# Mutations in a minibinder designed against acyl carrier protein

The target is acyl carrier protein from *Porphyromonas gingivalis*.

Target sequence: MSEVEKKVIDLVVDKLNVEASEVTREASFSNDLGADSLDTVELMMNFEKEFNMSIPDDQAQEIKTVGDAIDYIEKNLK

Starting binder sequence: MSEAEREELKRRVRSAGREALALLDDPPDRDEILRFVDRVEEHADAGAYDDVSVDRAAQLLGATIRHIVKEALAR

Predicted starting complex, target first:
Amino acid sequence: MSEVEKKVIDLVVDKLNVEASEVTREASFSNDLGADSLDTVELMMNFEKEFNMSIPDDQAQEIKTVGDAIDYIEKNLK
Amino acid sequence: MSEAEREELKRRVRSAGREALALLDDPPDRDEILRFVDRVEEHADAGAYDDVSVDRAAQLLGATIRHIVKEALAR
Repeated sequence: MSEVEKKVIDLVVDKLNVEASEVTREASFSNDLGADSLDTVELMMNFEKEFNMSIPDDQAQEIKTVGDAIDYIEKNLK
Repeated sequence: MSEAEREELKRRVRSAGREALALLDDPPDRDEILRFVDRVEEHADAGAYDDVSVDRAAQLLGATIRHIVKEALAR
């Protein structure tokens, strides 16, 4: 498991109050993990803080699954 | 963010909410905006945005409000 993946999973578990077993790459924040619009934008803020990056608004709209978040973050760390 | 910045964030989100309400007619859509704004104010007071600059938090929260409006109008 990558360092990014572990950190993303930990943030999602903590902020959405879900079990780590629910947090798969295919899991949709809204449809599978119960995030509403505020939960989702607050997660984006936490990702920006954790990884010291900015996620442009148009890119944030494309982040719908845990895997989408991991992929974006890994691509933008390099 | 400071306590003054929390109040500034709340003002900016309330302003975006009022603009959204001016565009929306259906009660469920309007209620979604009002609930979002109320929850932002509660979360700001709880310190949820203290590690984020006020400008960045306002940008993301405002963008989310605009997205809610966009989805509502597309229906």

All structures and binding effects described here are computed and would need to be confirmed by experiment.

## Val52Leu and Ala63Ser

The binder mutations Val52Leu and Ala63Ser are strongly disfavored by the calculation, so the starting design remains the incumbent. Originally, loop residue Val52 rests against target Met45, and Ala63 in helix 3 against target Asp57. The candidate cannot be placed reliably on the target, leaving no new contacts to interpret.

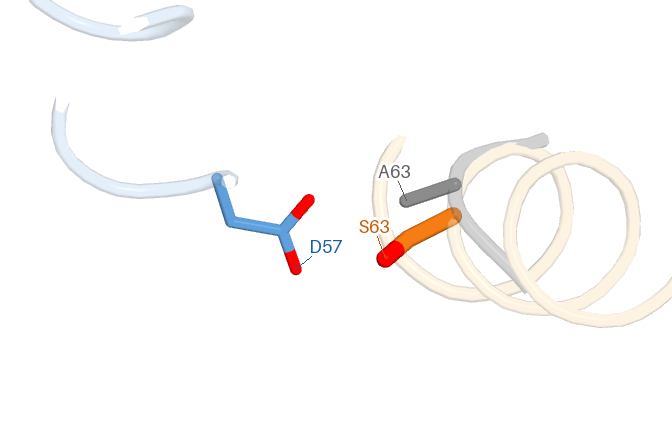
Ala63Ser near target Asp57, with the old binder overlaid on the new pose (old side chain gray, new orange, target residues blue). Here and below, any dashes link polar atoms that lie close in one sampled model; only those that persist from model to model count as bonds in the text.

## Ala4Ser and Val52Leu

With Ala4Ser and Val52Leu, the binder is predicted to bind much more weakly. Ala4 in helix 1 has no stable target contact, and again no dependable pose emerges. The shared Leu52 is a possible cause, but neither candidate isolates it.

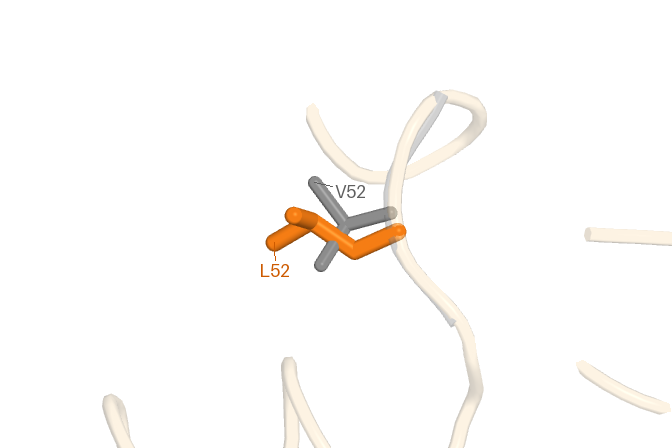
Val52Leu, with the old binder overlaid on the new pose.

## Arg66His and His67Ser

Arg66His with His67Ser leaves the prediction essentially unchanged and is not adopted. Helix 3 gives up Arg66's glancing contact with target Asp57 and His67's packing against target Gln61. Gains elsewhere may compensate: binder Phe36 and Leu61 reach target Val41, and binder Arg56 hydrogen-bonds to target Ser54.

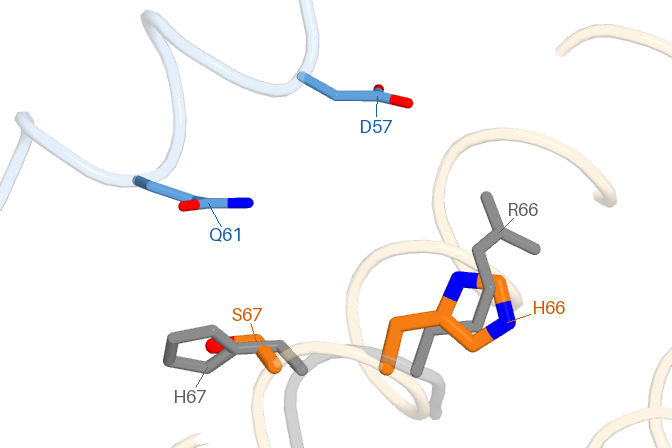
Arg66His and His67Ser with target Asp57 and Gln61.

## Val52Leu and Ala57Ser

The calculation favors Val52Leu with Ala57Ser, and this candidate becomes the incumbent. The longer leucine keeps its contact with target Met45 and extends to target Lys49, whose side chain offers a nonpolar stem. In helix 3, Ser57 only grazes Met45, as alanine did. Since Leu52 fares badly in the earlier candidates, it may depend on Ser57, although the contacts do not show why.

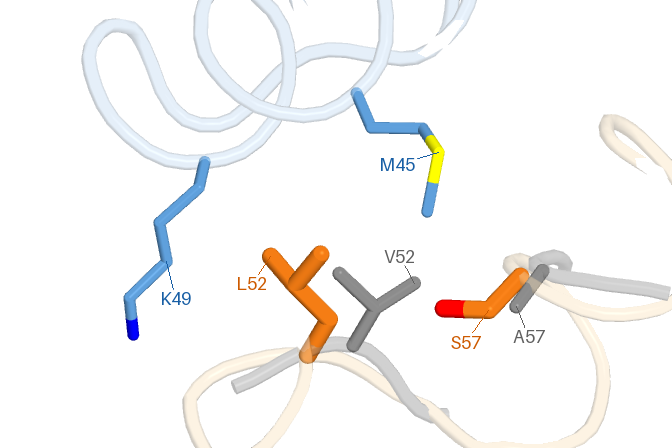
Val52Leu and Ala57Ser with target Met45 and Lys49.

## Ser57Ala and Ile68Leu

Ser57Ala with Ile68Leu is predicted to bind far more weakly and is dropped. Leu68 in helix 3 makes fuller contact with target Ser37, while Ala57 still skims target Met45. However, binder Leu52 loses its packing against target Lys49, as does binder His43 against target Glu42. This fits the idea that Ser57 supports Leu52, though Leu68 could also be responsible.

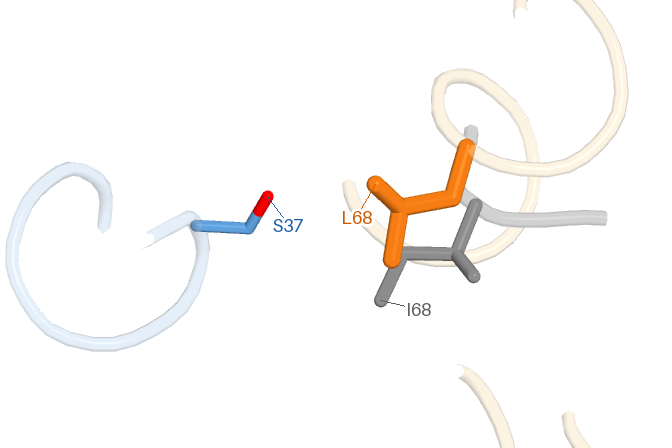
Ile68Leu with target Ser37.

## Arg12Leu, Ser15Ala, Arg39Gln and Arg56His

Together, Arg12Leu, Ser15Ala, Arg39Gln and Arg56His are heavily disfavored by the calculation. In the incumbent, Arg39 in helix 2 forms salt bridges with target Asp36 and Asp39, while Arg56 in helix 3 pairs with target Glu48 and hydrogen-bonds to the target Ile55 backbone. Neither replacement holds a contact, and the pose changes. In helix 1, Leu12 now meets target Leu38, while position 15 stays unengaged. Removing positive charges that face an acidic surface is a plausible cause.

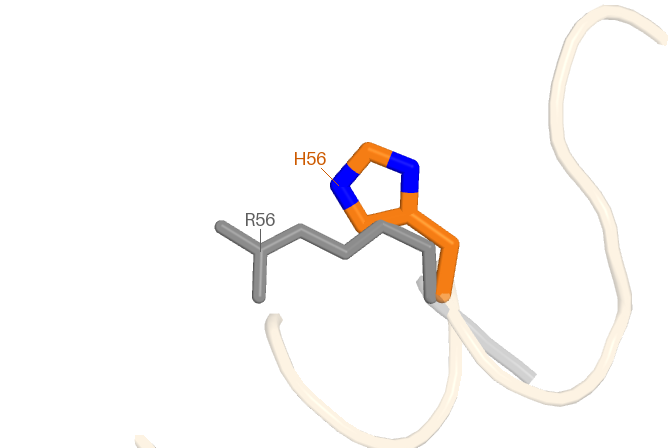
Arg56His, with the old binder overlaid on the new pose.

## His43Lys and Val54Ala

His43Lys with Val54Ala is predicted to bind slightly more tightly, and both mutations are carried forward. In helix 2, lysine turns histidine's hydrogen bond with target Glu42 into a salt bridge and lies against both Glu42 and target Leu38. Binder position 54 has no lasting contact in either form. The charge pair is the likelier contributor, but it is not tested alone.

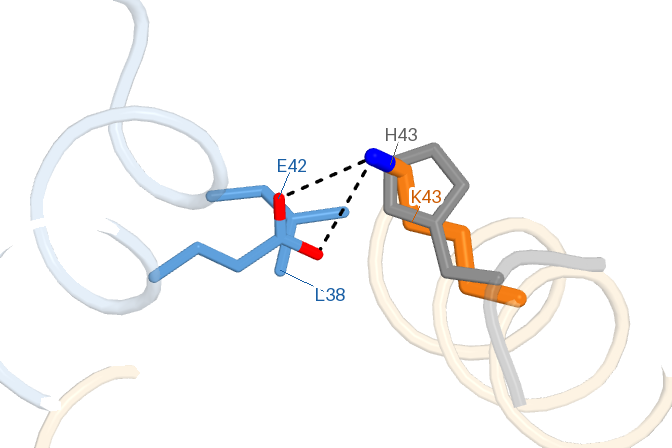
His43Lys with target Leu38 and Glu42.

## Ala4Ser, Arg35Asp, Asp55Glu and Val69Ala

The combination of Ala4Ser, Arg35Asp, Asp55Glu and Val69Ala is favored by the calculation and becomes the incumbent. These positions span all three binder helices, and none engages the target consistently before or after. Even Arg35, paired with target Asp36 in the starting design, has already lost that salt bridge. The contacts do not explain the gain.

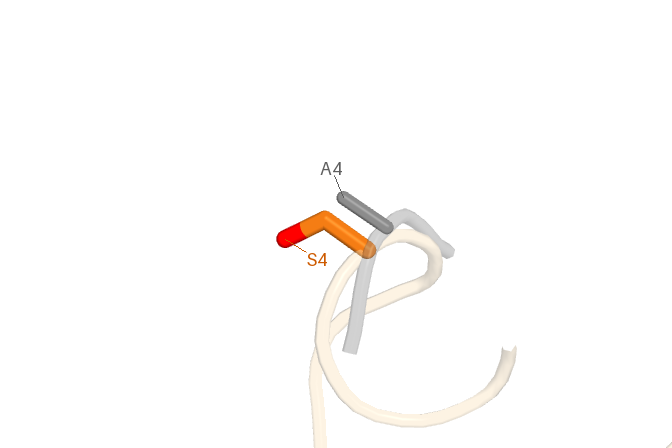
Ala4Ser, with no target residue near enough to draw.

## Lys43Glu and Thr64Met

Much weaker binding is predicted for Lys43Glu with Thr64Met, and the incumbent stays. Binder Lys43 had paired with target Glu42, and Thr64 in helix 3 had rested on target Val41; the candidate has no trustworthy pose. Repulsion between glutamates is a reasonable inference, though the longer methionine may also interfere.

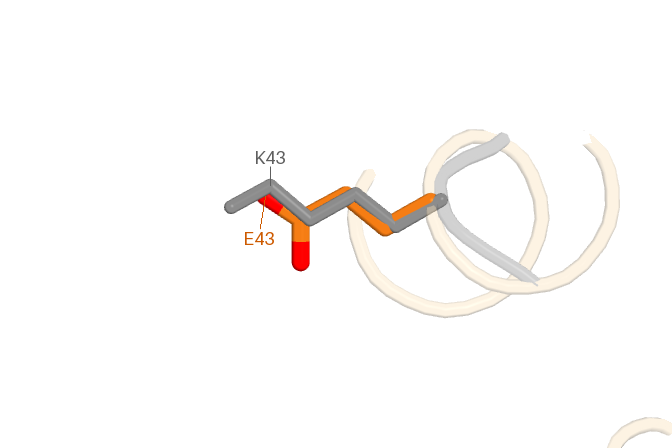
Lys43Glu, with the old binder overlaid on the new pose.

## Asp51Tyr and Arg56Tyr

The calculation disfavors Asp51Tyr with Arg56Tyr, and neither is kept. In the binder loop, Tyr51 only brushes target Lys49, with which aspartate formed a salt bridge. Tyr56 retains the backbone hydrogen bond to target Ile55 and spreads over target Met45, Glu48, Ser54 and Ile55, but cannot form a salt bridge with Glu48. The added packing apparently fails to replace the charge pairs.

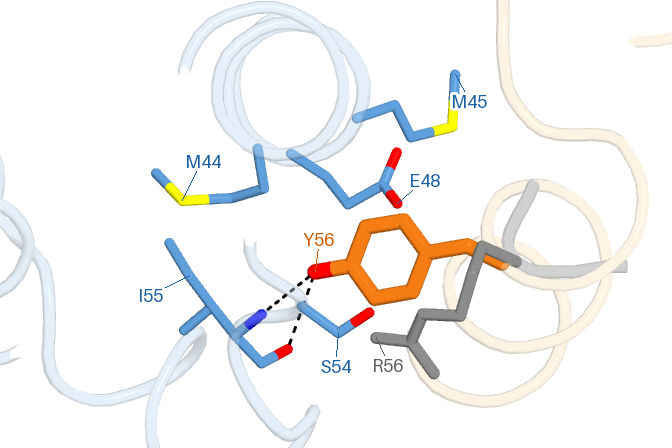
Arg56Tyr with target Met44, Met45, Glu48, Ser54 and Ile55.

## Val40Trp and Leu60Met

Val40Trp with Leu60Met is predicted to bind more weakly and is set aside. Trp40 in helix 2 touches target Leu38 as valine did, and Met60 in helix 3 extends beyond target Met45 to Met44 and Glu48. Meanwhile, binder Lys43 loses its packing against target Leu38 and Glu42, and binder Tyr49 its hydrogen bond to Glu42. The new side chains may disturb the fit of their neighbors.

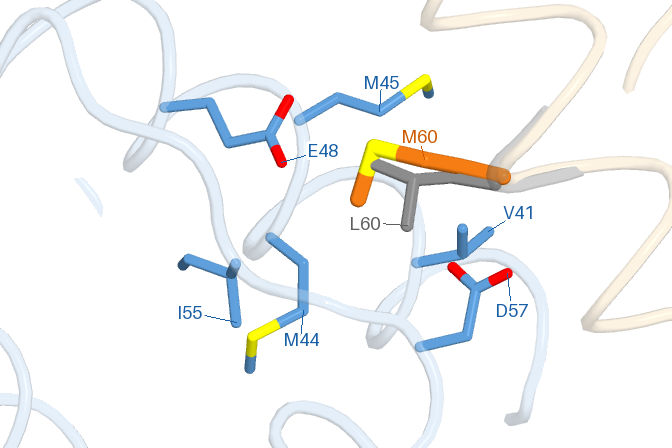
Leu60Met with target Val41, Met44, Met45, Glu48, Ile55 and Asp57.

## Phe36Glu, Arg39Trp, Asp51Tyr and Arg56Lys

The candidate carrying Phe36Glu, Arg39Trp, Asp51Tyr and Arg56Lys is strongly disfavored by the calculation. No well-defined complex results. In the incumbent, Phe36 in helix 2 covers target Ser37 and Leu38, and the other mutated residues all form salt bridges. Placing an acid on that patch while disrupting charge pairs probably costs too much, but the effects cannot be separated.

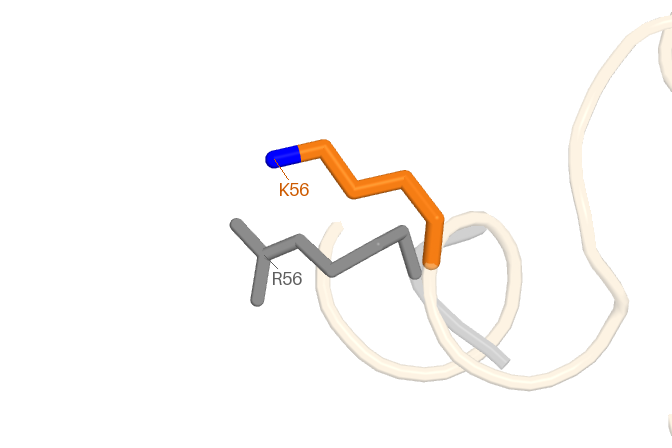
Arg56Lys, with the old binder overlaid on the new pose.

## Asp35Arg, Leu52Val, Ser53Pro and Ala63Gly

With Asp35Arg, Leu52Val, Ser53Pro and Ala63Gly, predicted binding is far weaker than the incumbent's. Val52 scarcely reaches target Met45 and loses Lys49, and Gly63 gives up target Asp57. Binder positions 35 and 53 remain unengaged. Elsewhere, binder Val40 and Thr64 lose their packing against target Leu38 and Val41, and binder Lys43 approaches the like-charged target Lys15, suggesting that the wider interface slips.

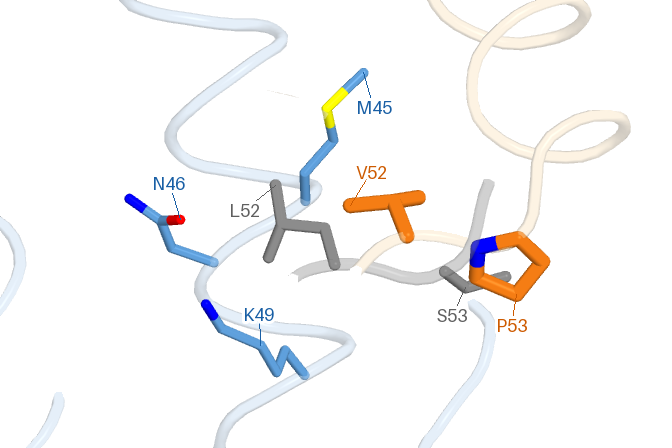
Leu52Val and Ser53Pro with target Met45, Asn46 and Lys49.

## Phe36Lys and Thr64Phe

Phe36Lys with Thr64Phe is sharply disfavored by the calculation and is discarded. Phe64 covers target Ser37, Leu38 and Val41, but Lys36 keeps only a marginal contact with Ser37. Binder Arg39 and Lys43 gain salt bridges to target Asp39, while binder Asp51 loses its bridge to target Lys49. Either charge at position 36 accompanies a large loss, suggesting that the site suits a nonpolar residue, although neither mutation is isolated.

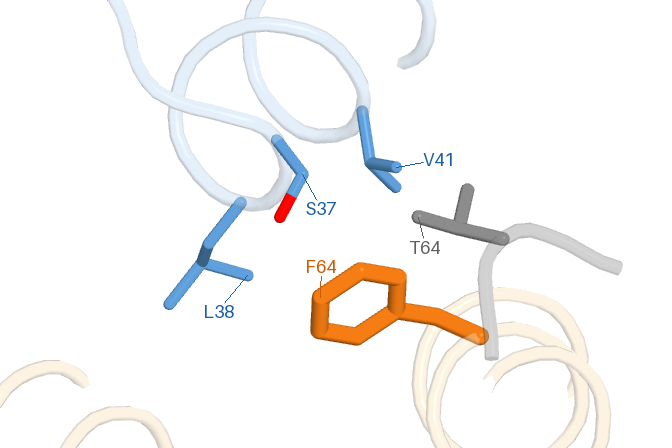
Thr64Phe with target Ser37, Leu38 and Val41.

## Leu52Val and Ala63Gly

Leu52Val with Ala63Gly is predicted to bind much more weakly than the incumbent. Val52 holds no stable contact, and Gly63 only grazes target Asp57. Binder Val40 and Thr64 again lose their packing, and binder Lys43 again nears target Lys15. This pair therefore suffices for a large loss without Asp35Arg or Ser53Pro. Both mutations remove nonpolar surface, and glycine may also loosen helix 3.

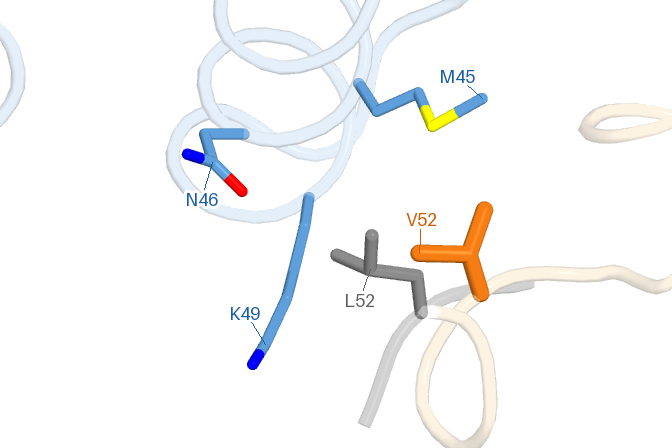
Leu52Val with target Met45, Asn46 and Lys49.

## Ser57Val and His67Lys

The calculation disfavors Ser57Val with His67Lys, leaving the incumbent in place. Val57 now presses on target Met45, while Lys67 trades histidine's hydrogen bond and packing with target Gln61 for a salt bridge to target Asp57. Binder Ala63 and Thr64 lose their packing against target Asp57 and Val41. Those losses may outweigh the new charge pair, and removing Ser57 may also matter.

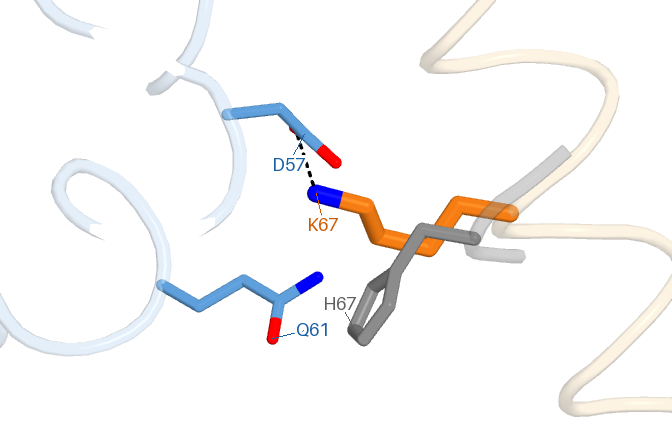
His67Lys with target Asp57 and Gln61.

## Leu52Val and Arg56His

For Leu52Val with Arg56His, far weaker binding is predicted, and neither is retained. His56 hydrogen-bonds to target Glu48 and the Ile55 backbone but lacks arginine's salt bridge, and Val52 hardly meets target Met45. The changes at binder Val40, Lys43 and Thr64 recur as in the other Leu52Val candidates, which points to the shorter side chain without clearing His56.

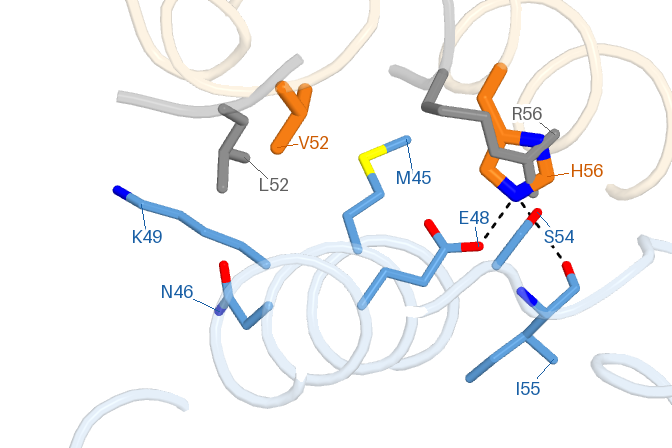
Arg56His and Leu52Val with target Met45, Asn46, Glu48, Lys49, Ser54 and Ile55.

## The final design and what the predictions favor

The best design carries Ala4Ser, Arg35Asp, His43Lys, Val52Leu, Val54Ala, Asp55Glu, Ala57Ser and Val69Ala. The calculation strongly favors it over the start and models its interface with confidence.

Final binder sequence: MSESEREELKRRVRSAGREALALLDDPPDRDEILDFVDRVEEKADAGAYDDLSAERSAQLLGATIRHIAKEALAR

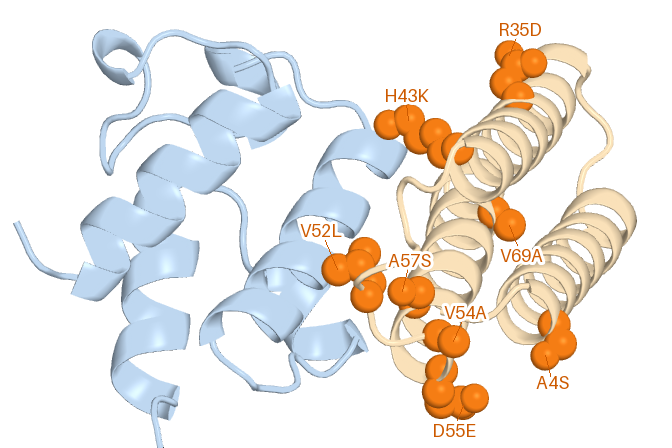
The final complex, with the target pale blue, the binder pale orange and side chains that differ from the start as orange spheres.

The predictions favor nonpolar packing along the target helix bearing Leu38, Val41 and Met45. Binder Phe36 and Val40 cover Leu38, Thr64 meets Val41, and Tyr49, Leu52, Leu60 and Leu61 surround Met45. Leucine at binder position 52 is favored only in candidates that also have serine at 57.

Around this core, they favor matched charges: binder Arg39, Lys43 and Arg56 against target Asp36, Glu42 and Glu48, respectively, and binder Asp51 against target Lys49. At the edge, the binder's small Ala63 sits against target Asp57, His67 hydrogen-bonds to target Gln61, and Ile68 rests on target Ser37.

Because every candidate combines mutations, advice on single positions remains an inference. The predictions argue against a charge at binder position 36, an acid at 43, replacing Arg39, Asp51 or Arg56, shortening Leu52 or Ala63, and adding bulk at the expense of existing salt bridges and hydrogen bonds.